# Minibinder variants against a Planctomycetota Dabb family protein

Target, a Dabb family protein from Planctomycetota: MKPRRSVFLIAVSASALAGCVSTGSPRPVAAISHVVFVSLADPARADALLSDADASLASIPGVAAYAAGPHIDTGRPTVLQDYDIGMVIGFDSEADYAAYVAHPDHVAFVARWKPHLTALRVYDIHDPE

Starting minibinder: GDEDDFDLMIAMESLELMKRVMSPDERREFMRLGREYLRAVKSGKASEEELDRMEEKLVKLAVEALQNKGKNVDPAVIGEYLAAFRKKVLKSQ

Predicted complex (target, then binder):
Amino acid sequence: MKPRRSVFLIAVSASALAGCVSTGSPRPVAAISHVVFVSLADPARADALLSDADASLASIPGVAAYAAGPHIDTGRPTVLQDYDIGMVIGFDSEADYAAYVAHPDHVAFVARWKPHLTALRVYDIHDPE
Amino acid sequence: GDEDDFDLMIAMESLELMKRVMSPDERREFMRLGREYLRAVKSGKASEEELDRMEEKLVKLAVEALQNKGKNVDPAVIGEYLAAFRKKVLKSQ
Repeated sequence: MKPRRSVFLIAVSASALAGCVSTGSPRPVAAISHVVFVSLADPARADALLSDADASLASIPGVAAYAAGPHIDTGRPTVLQDYDIGMVIGFDSEADYAAYVAHPDHVAFVARWKPHLTALRVYDIHDPE
Repeated sequence: GDEDDFDLMIAMESLELMKRVMSPDERREFMRLGREYLRAVKSGKASEEELDRMEEKLVKLAVEALQNKGKNVDPAVIGEYLAAFRKKVLKSQ
């Protein structure tokens, strides 16, 4: 009987599944959500900006959550439509956020896109855990 | 002008966030050195070398403050933020 290897794999799978089951409520995004809305002089650049952000910003150490995408028209009149791209970047602490703004990849991204912006709206949300 | 204003806005916001992360003692010292630096830049009398030395002290303090929170930051980036401020002030003279 060699149940150790098979039982170990099953137990590992059950432990991983039990962890997933324990998240019946939505998980918090992050302690700090840095929310950015970008308006471009040429909206055709939106896909390029998103690809660049995914490659340059999402992997910066301390980024705990990341979502970015174009505006979506859901037909609801309360939804603002005066932006091309929305981004949500989550941090677990102000120290992580401070390190993010001081990261060379962040600085380079801002420098690349600065000449293409017509507006930048930034909101920070505190959801302490 | 307009690009310099954007650079200054980003620099000021980023430096403000770093000050928020500092301990009270670190923030006090950073603000003390910052006031000395601001006076030196605005005076028009400080040499470039003197301003560079003041910037180096500010950069070192900010890097150490974030390191005390377990975060590694690039000193050159903090230097760029201070340089944006210095550039804007000197161009206004």

Every structure here was computed, and every statement about binding was inferred from those models rather than measured.

## 1. L17V

The predicted annotation for L17V was affinity-enhancing. In binder helix 1, valine kept leucine's contacts with target Y97, A98 and V101, while binder K69 lost touch with target A95. The contacts did not explain the gain, though a shorter hydrophobic side chain may have fitted this patch more easily. L17V entered the parent sequence.

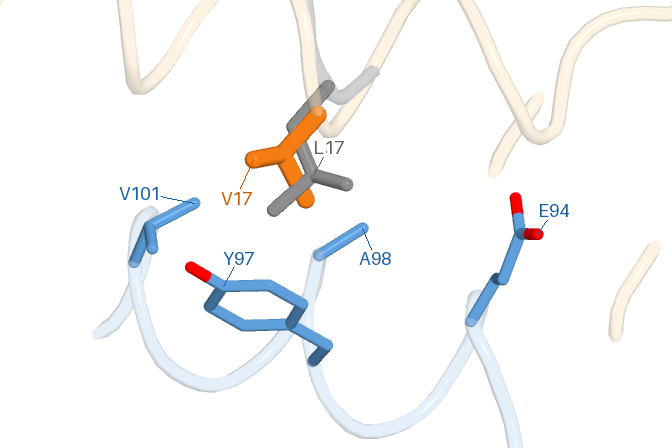
L17V beside target E94, Y97, A98 and V101, with the old side chain gray, the new one orange and target residues blue. In every panel, a dashed line is a polar contact in that particular model; the text goes by what most predictions agree on, which may be fewer bonds.

## 2. D74S

D74S was worth a look because it severely impaired predicted binding. Binder loop residue D74 had only grazed target A102 and P104. Serine rested against P104, but helix 1 lost contacts elsewhere: F6 with target V110, and S14 and V17 with target V101. The aspartate may have helped position the binder indirectly.

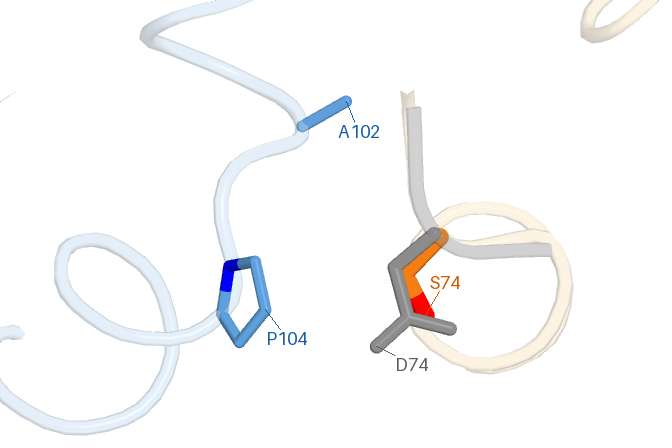
D74S with target A102 and P104.

## 3. D74S/E80Q/K91E

For this binder, D74S/E80Q/K91E was predicted to hinder binding. S74 again met target P104. In binder helix 4, position 80 still only brushed target V107, and position 91 had no lasting contact. The loss was smaller than with D74S alone, so the other replacements may have partly compensated.

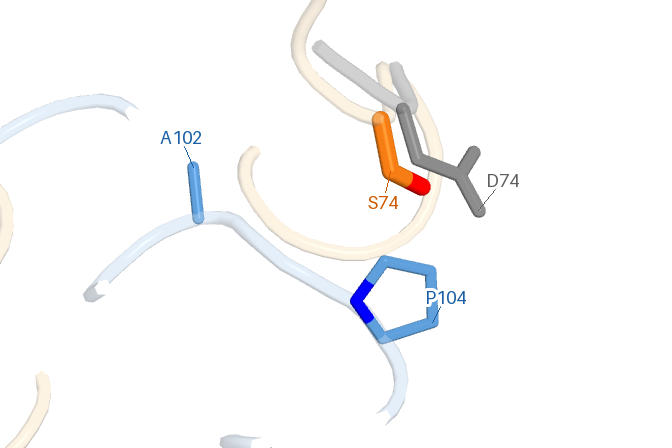
D74S in the triple variant, with target A102 and P104.

## 4. E3D/V17L/D74M

Following E3D/V17L/D74M, the modelled complex showed greatly impaired binding. Shortening binder E3 in helix 1 loosened its contact with target K114. The restored L17 met the same target residues as valine, and M74 lay against target P104. Undoing L17V probably contributed, but the three effects could not be separated.

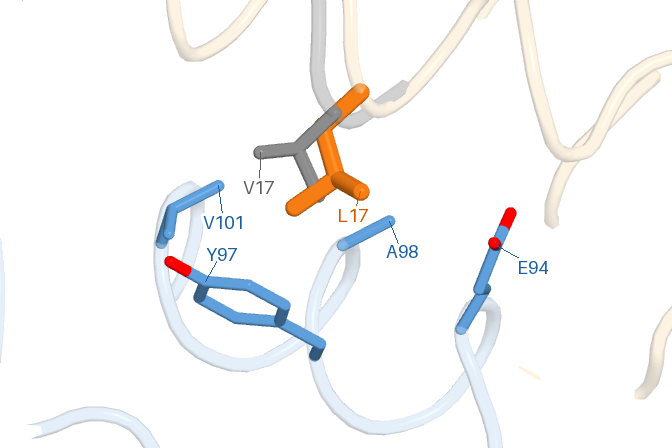
V17L with target E94, Y97, A98 and V101.

## 5. K71P

K71P amounted to a major downgrade to predicted binding. Binder loop residue K71 had lain across target A95, D96 and A99, forming a salt bridge with D96. The variant could not be placed reliably on the target. Proline lacks lysine's charge and reach and constrains the backbone, any of which could have mattered.

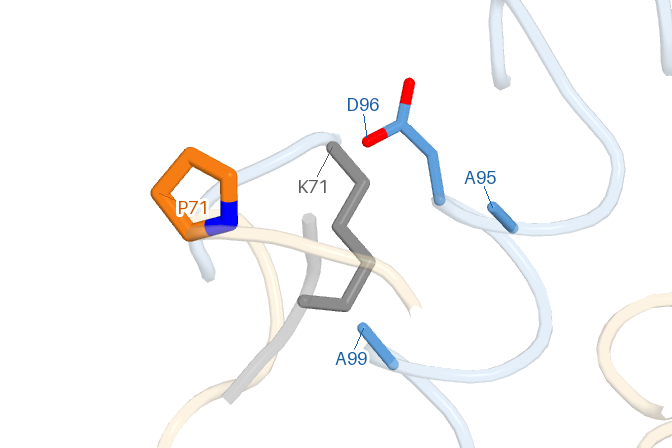
K71P laid onto the parent's pose, with target A95, D96 and A99.

## 6. M9R/V77S/E80K

M9R/V77S/E80K likely disfavored complex formation, and strongly so in the prediction. No dependable binding arrangement emerged. Binder V77, in helix 4, had sat against target A102, P104 and V107, a nonpolar patch poorly suited to serine. M9 had made no lasting contact and E80 only a marginal one, making V77S the leading suspect, though it was not tested alone.

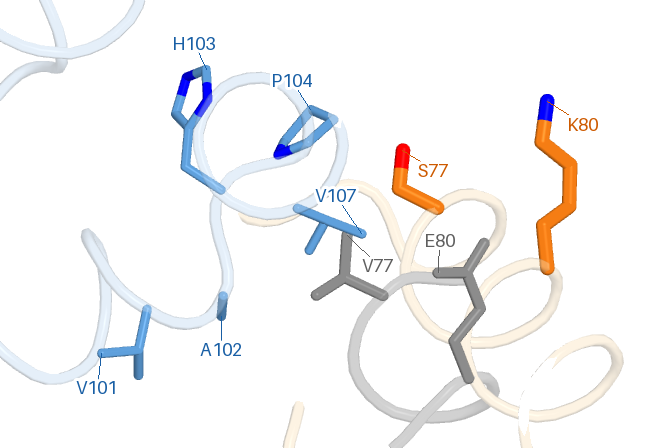
V77S and E80K laid onto the parent's pose, with target V101, A102, H103, P104 and V107.

## 7. M18V

The predicted annotation for M18V was affinity-enhancing. In binder helix 1, methionine had leaned on target A102, whereas valine only skimmed target A98 and V101. Lighter contact did not obviously account for the gain, but removing a long, flexible side chain may have let the helix settle better. M18V joined the parent sequence.

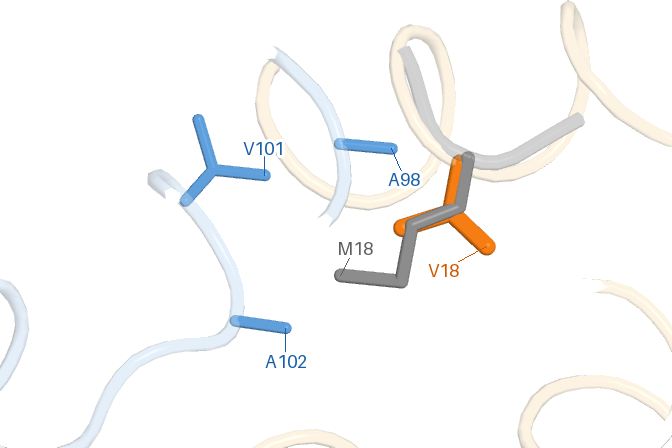
M18V with target A98, V101 and A102.

## 8. L8F/V41I/E80Q

L8F/V41I/E80Q merited attention because it improved predicted binding. Binder positions 8 (helix 1) and 41 (helix 2) had no lasting target contact before or after, and Q80 brushed target V107 as glutamate had. The contacts offered no explanation, and no single replacement could be credited. All three were carried into the parent sequence.

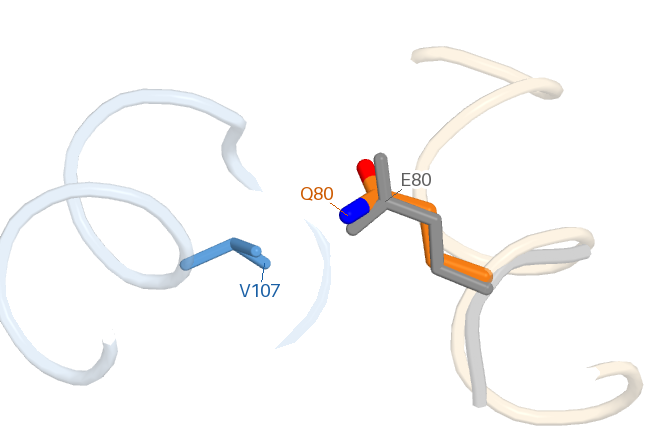
E80Q with target V107.

## 9. E3L/R20D/D74R

For this binder, E3L/R20D/D74R was predicted to hinder binding severely. The variant's position on the target was uncertain. Binder R20, in helix 1, had formed a salt bridge with target E94, which aspartate would be expected to repel. The variant also reversed the charge at binder position 74 and removed an acid near target K114, leaving several possible causes.

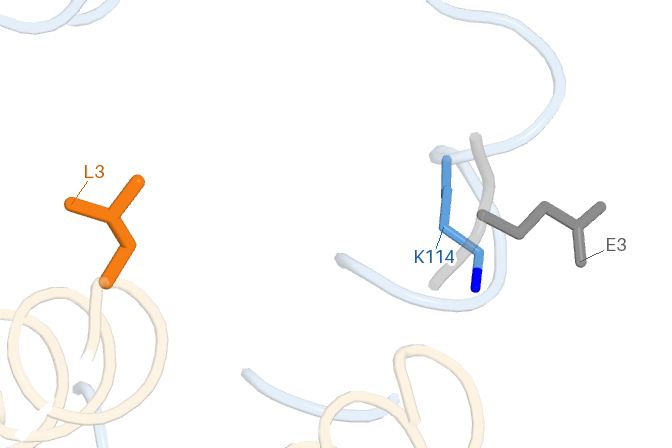
E3L laid onto the parent's pose, with target K114.

## 10. E3D/F6M/V21Y

Following E3D/F6M/V21Y, predicted binding was greatly impaired, and the complex could not be modelled with confidence. All three positions lay in binder helix 1. E3 had only grazed target K114, but F6 had covered target V110, K114 and L117, and V21 had nestled against target E94, A95 and A98. Losing the ring at position 6 or adding bulk at 21 could each have spoiled the fit.

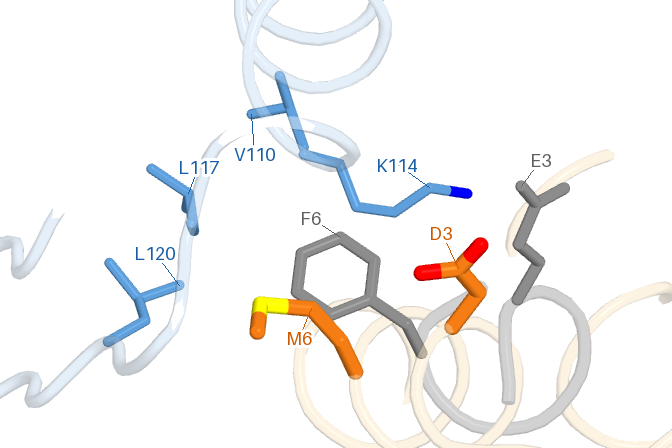
F6M and E3D with target V110, K114, L117 and L120.

## 11. D74M

D74M was a steep downgrade to predicted binding. It left the binder without a trustworthy placement, although D74 had made only glancing contact with target A102 and P104. Every variant that replaced this aspartate had fared worse. It may have stabilized the start of binder helix 4 through both hydrogen bonding and charge, a combination that serine, methionine and arginine could not reproduce.

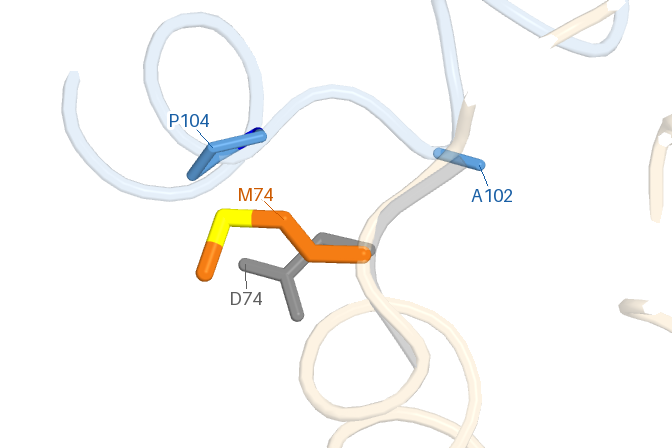
D74M laid onto the parent's pose, with target A102 and P104.

## 12. V21Q

In the prediction, V21Q likely disfavored complex formation. Binder Q21 still lay against target E94 and A95 and added hydrogen bonds to E94 and the A95 backbone, but it lost valine's contact with target A98. The new bonds apparently did not make up for the loss of a compact, nonpolar fit.

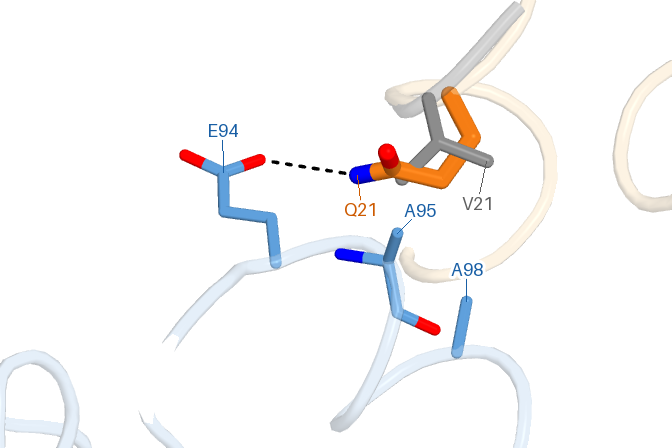
V21Q with target E94, A95 and A98.

## 13. D7G

The predicted annotation for D7G was strongly affinity-reducing. Glycine removed the salt bridge from binder helix 1 to target K114. Binder F6 left target V110 and K114 for T118, binder E3 gained contacts with target K114 and P115, and binder V21 lost target A95. The helix seemed to have shifted, perhaps through both the missing charge and glycine's flexibility.

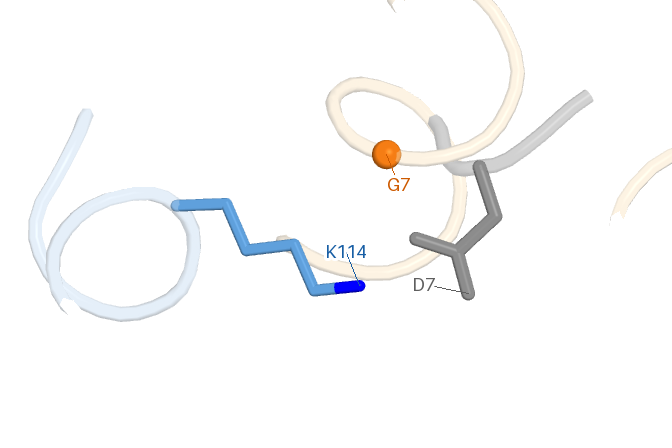
D7G with target K114.

## 14. F6L

F6L was worth noting because it impaired predicted binding. Binder L6 kept the contact with target K114 but lost those with V110 and L117, and closer packing of binder D7 against K114 did not compensate. Leucine was hydrophobic but probably too small to span the patch that phenylalanine had covered.

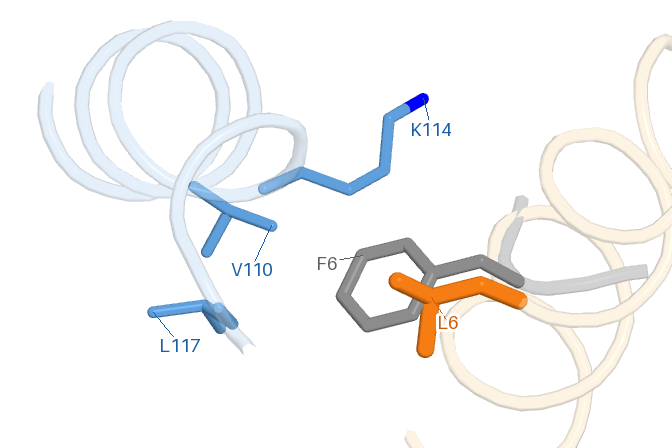
F6L with target V110, K114 and L117.

## 15. V21W

For this binder, V21W was predicted to hinder binding badly. The model gave no reliable arrangement of the two proteins. Tryptophan was probably too large for the space valine had occupied against target E94, A95 and A98. Together with the glutamine and tyrosine variants, this suggested a preference for a small side chain.

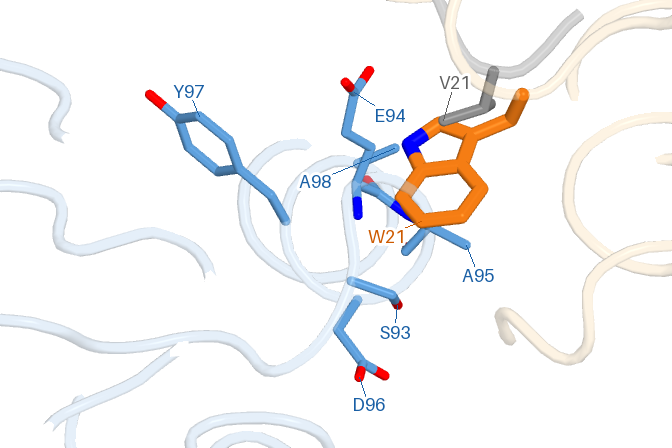
V21W laid onto the parent's pose, with target S93, E94, A95, D96, Y97 and A98.

## 16. F6E

Following F6E, the modelled complex showed sharply impaired binding. Like leucine, glutamate at binder position 6 retained only target K114, and binder Y81 also stopped packing against target V101. No salt bridge appeared despite the nearby lysine. The loss exceeded that of F6L, consistent with a site that favored nonpolar surface over charge.

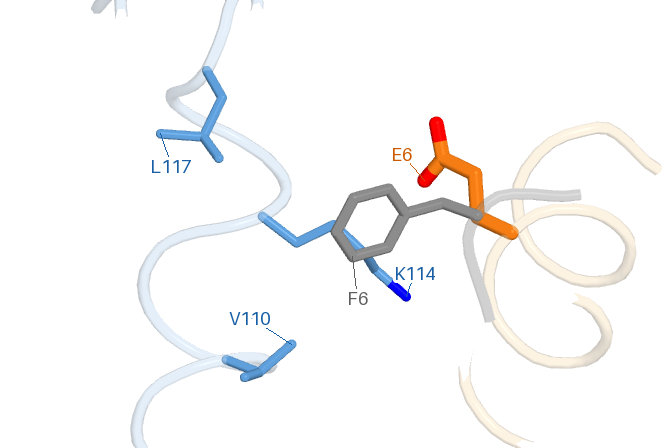
F6E with target V110, K114 and L117.

## 17. I10N

I10N counted as a downgrade to predicted binding. In binder helix 1, isoleucine had rested on target V110, which asparagine hardly reached. A polar amide was probably a poor partner for that valine, and asparagine also tends to support helices less well.

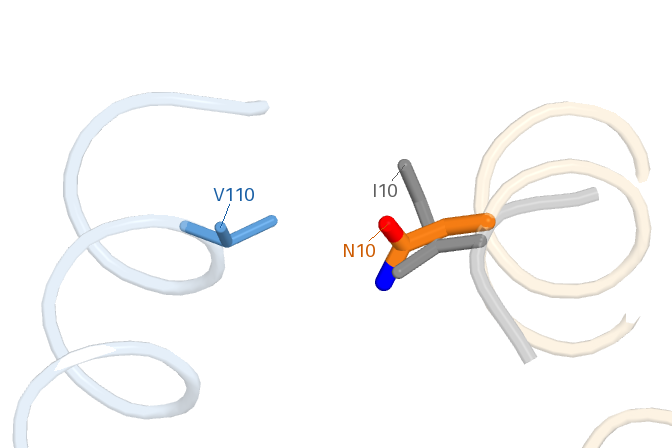
I10N with target V110.

## 18. F6L/V73I/Y81F

F6L/V73I/Y81F likely disfavored complex formation, by a wide predicted margin. Binder L6 again kept only target K114, while I73 in the loop preserved valine's contacts with target A99 and A102. In helix 4, F81 lacked the hydroxyl needed to hydrogen-bond to the target V101 backbone, and lay against A102 and V107 instead of V101 and V107. Binder S14 also lost target V101. The drop exceeded that of F6L alone, plausibly because of the missing hydrogen bond, though V73I could not be excluded.

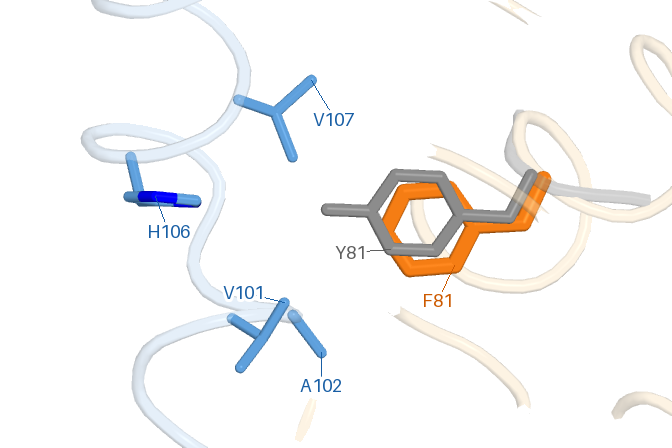
Y81F with target V101, A102, H106 and V107.

## The best design and what the target favored

The best design carried L8F/L17V/M18V/V41I/E80Q. It had a confidently modelled interface and was predicted to bind far better than the starting sequence.

Final sequence: GDEDDFDFMIAMESLEVVKRVMSPDERREFMRLGREYLRAIKSGKASEEELDRMEEKLVKLAVEALQNKGKNVDPAVIGQYLAAFRKKVLKSQ

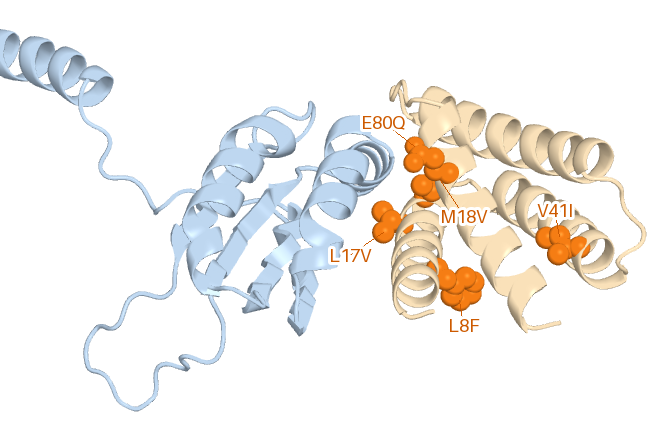
The final complex, with the target pale blue, the binder pale orange and side chains that differ from the start as orange spheres.

The predictions favored compact hydrophobic side chains against the target's alanine- and valine-rich helical surface. Binder V17 and V21 covered target E94, A95, Y97, A98 and V101, with V18 and S14 alongside, while binder V73 and V77 covered target A99, A102, P104 and V107. The patch around target V110 and L117 favored more nonpolar bulk, supplied by aromatic F6 and by I10.

The favored design also kept salt bridges from binder D7, R20 and K71 to target K114, E94 and D96, respectively, and a hydrogen bond from binder Y81 to the target V101 backbone. D7 and K71 were supported by single replacements, whereas R20, V73, V77 and Y81 were changed only in combinations. Binder D74 was best retained despite its minimal contact.

The predictions argued against longer side chains at binder positions 17, 18 and 21, a smaller or charged residue at 6, a polar one at 10, glycine at 7 and proline at 71.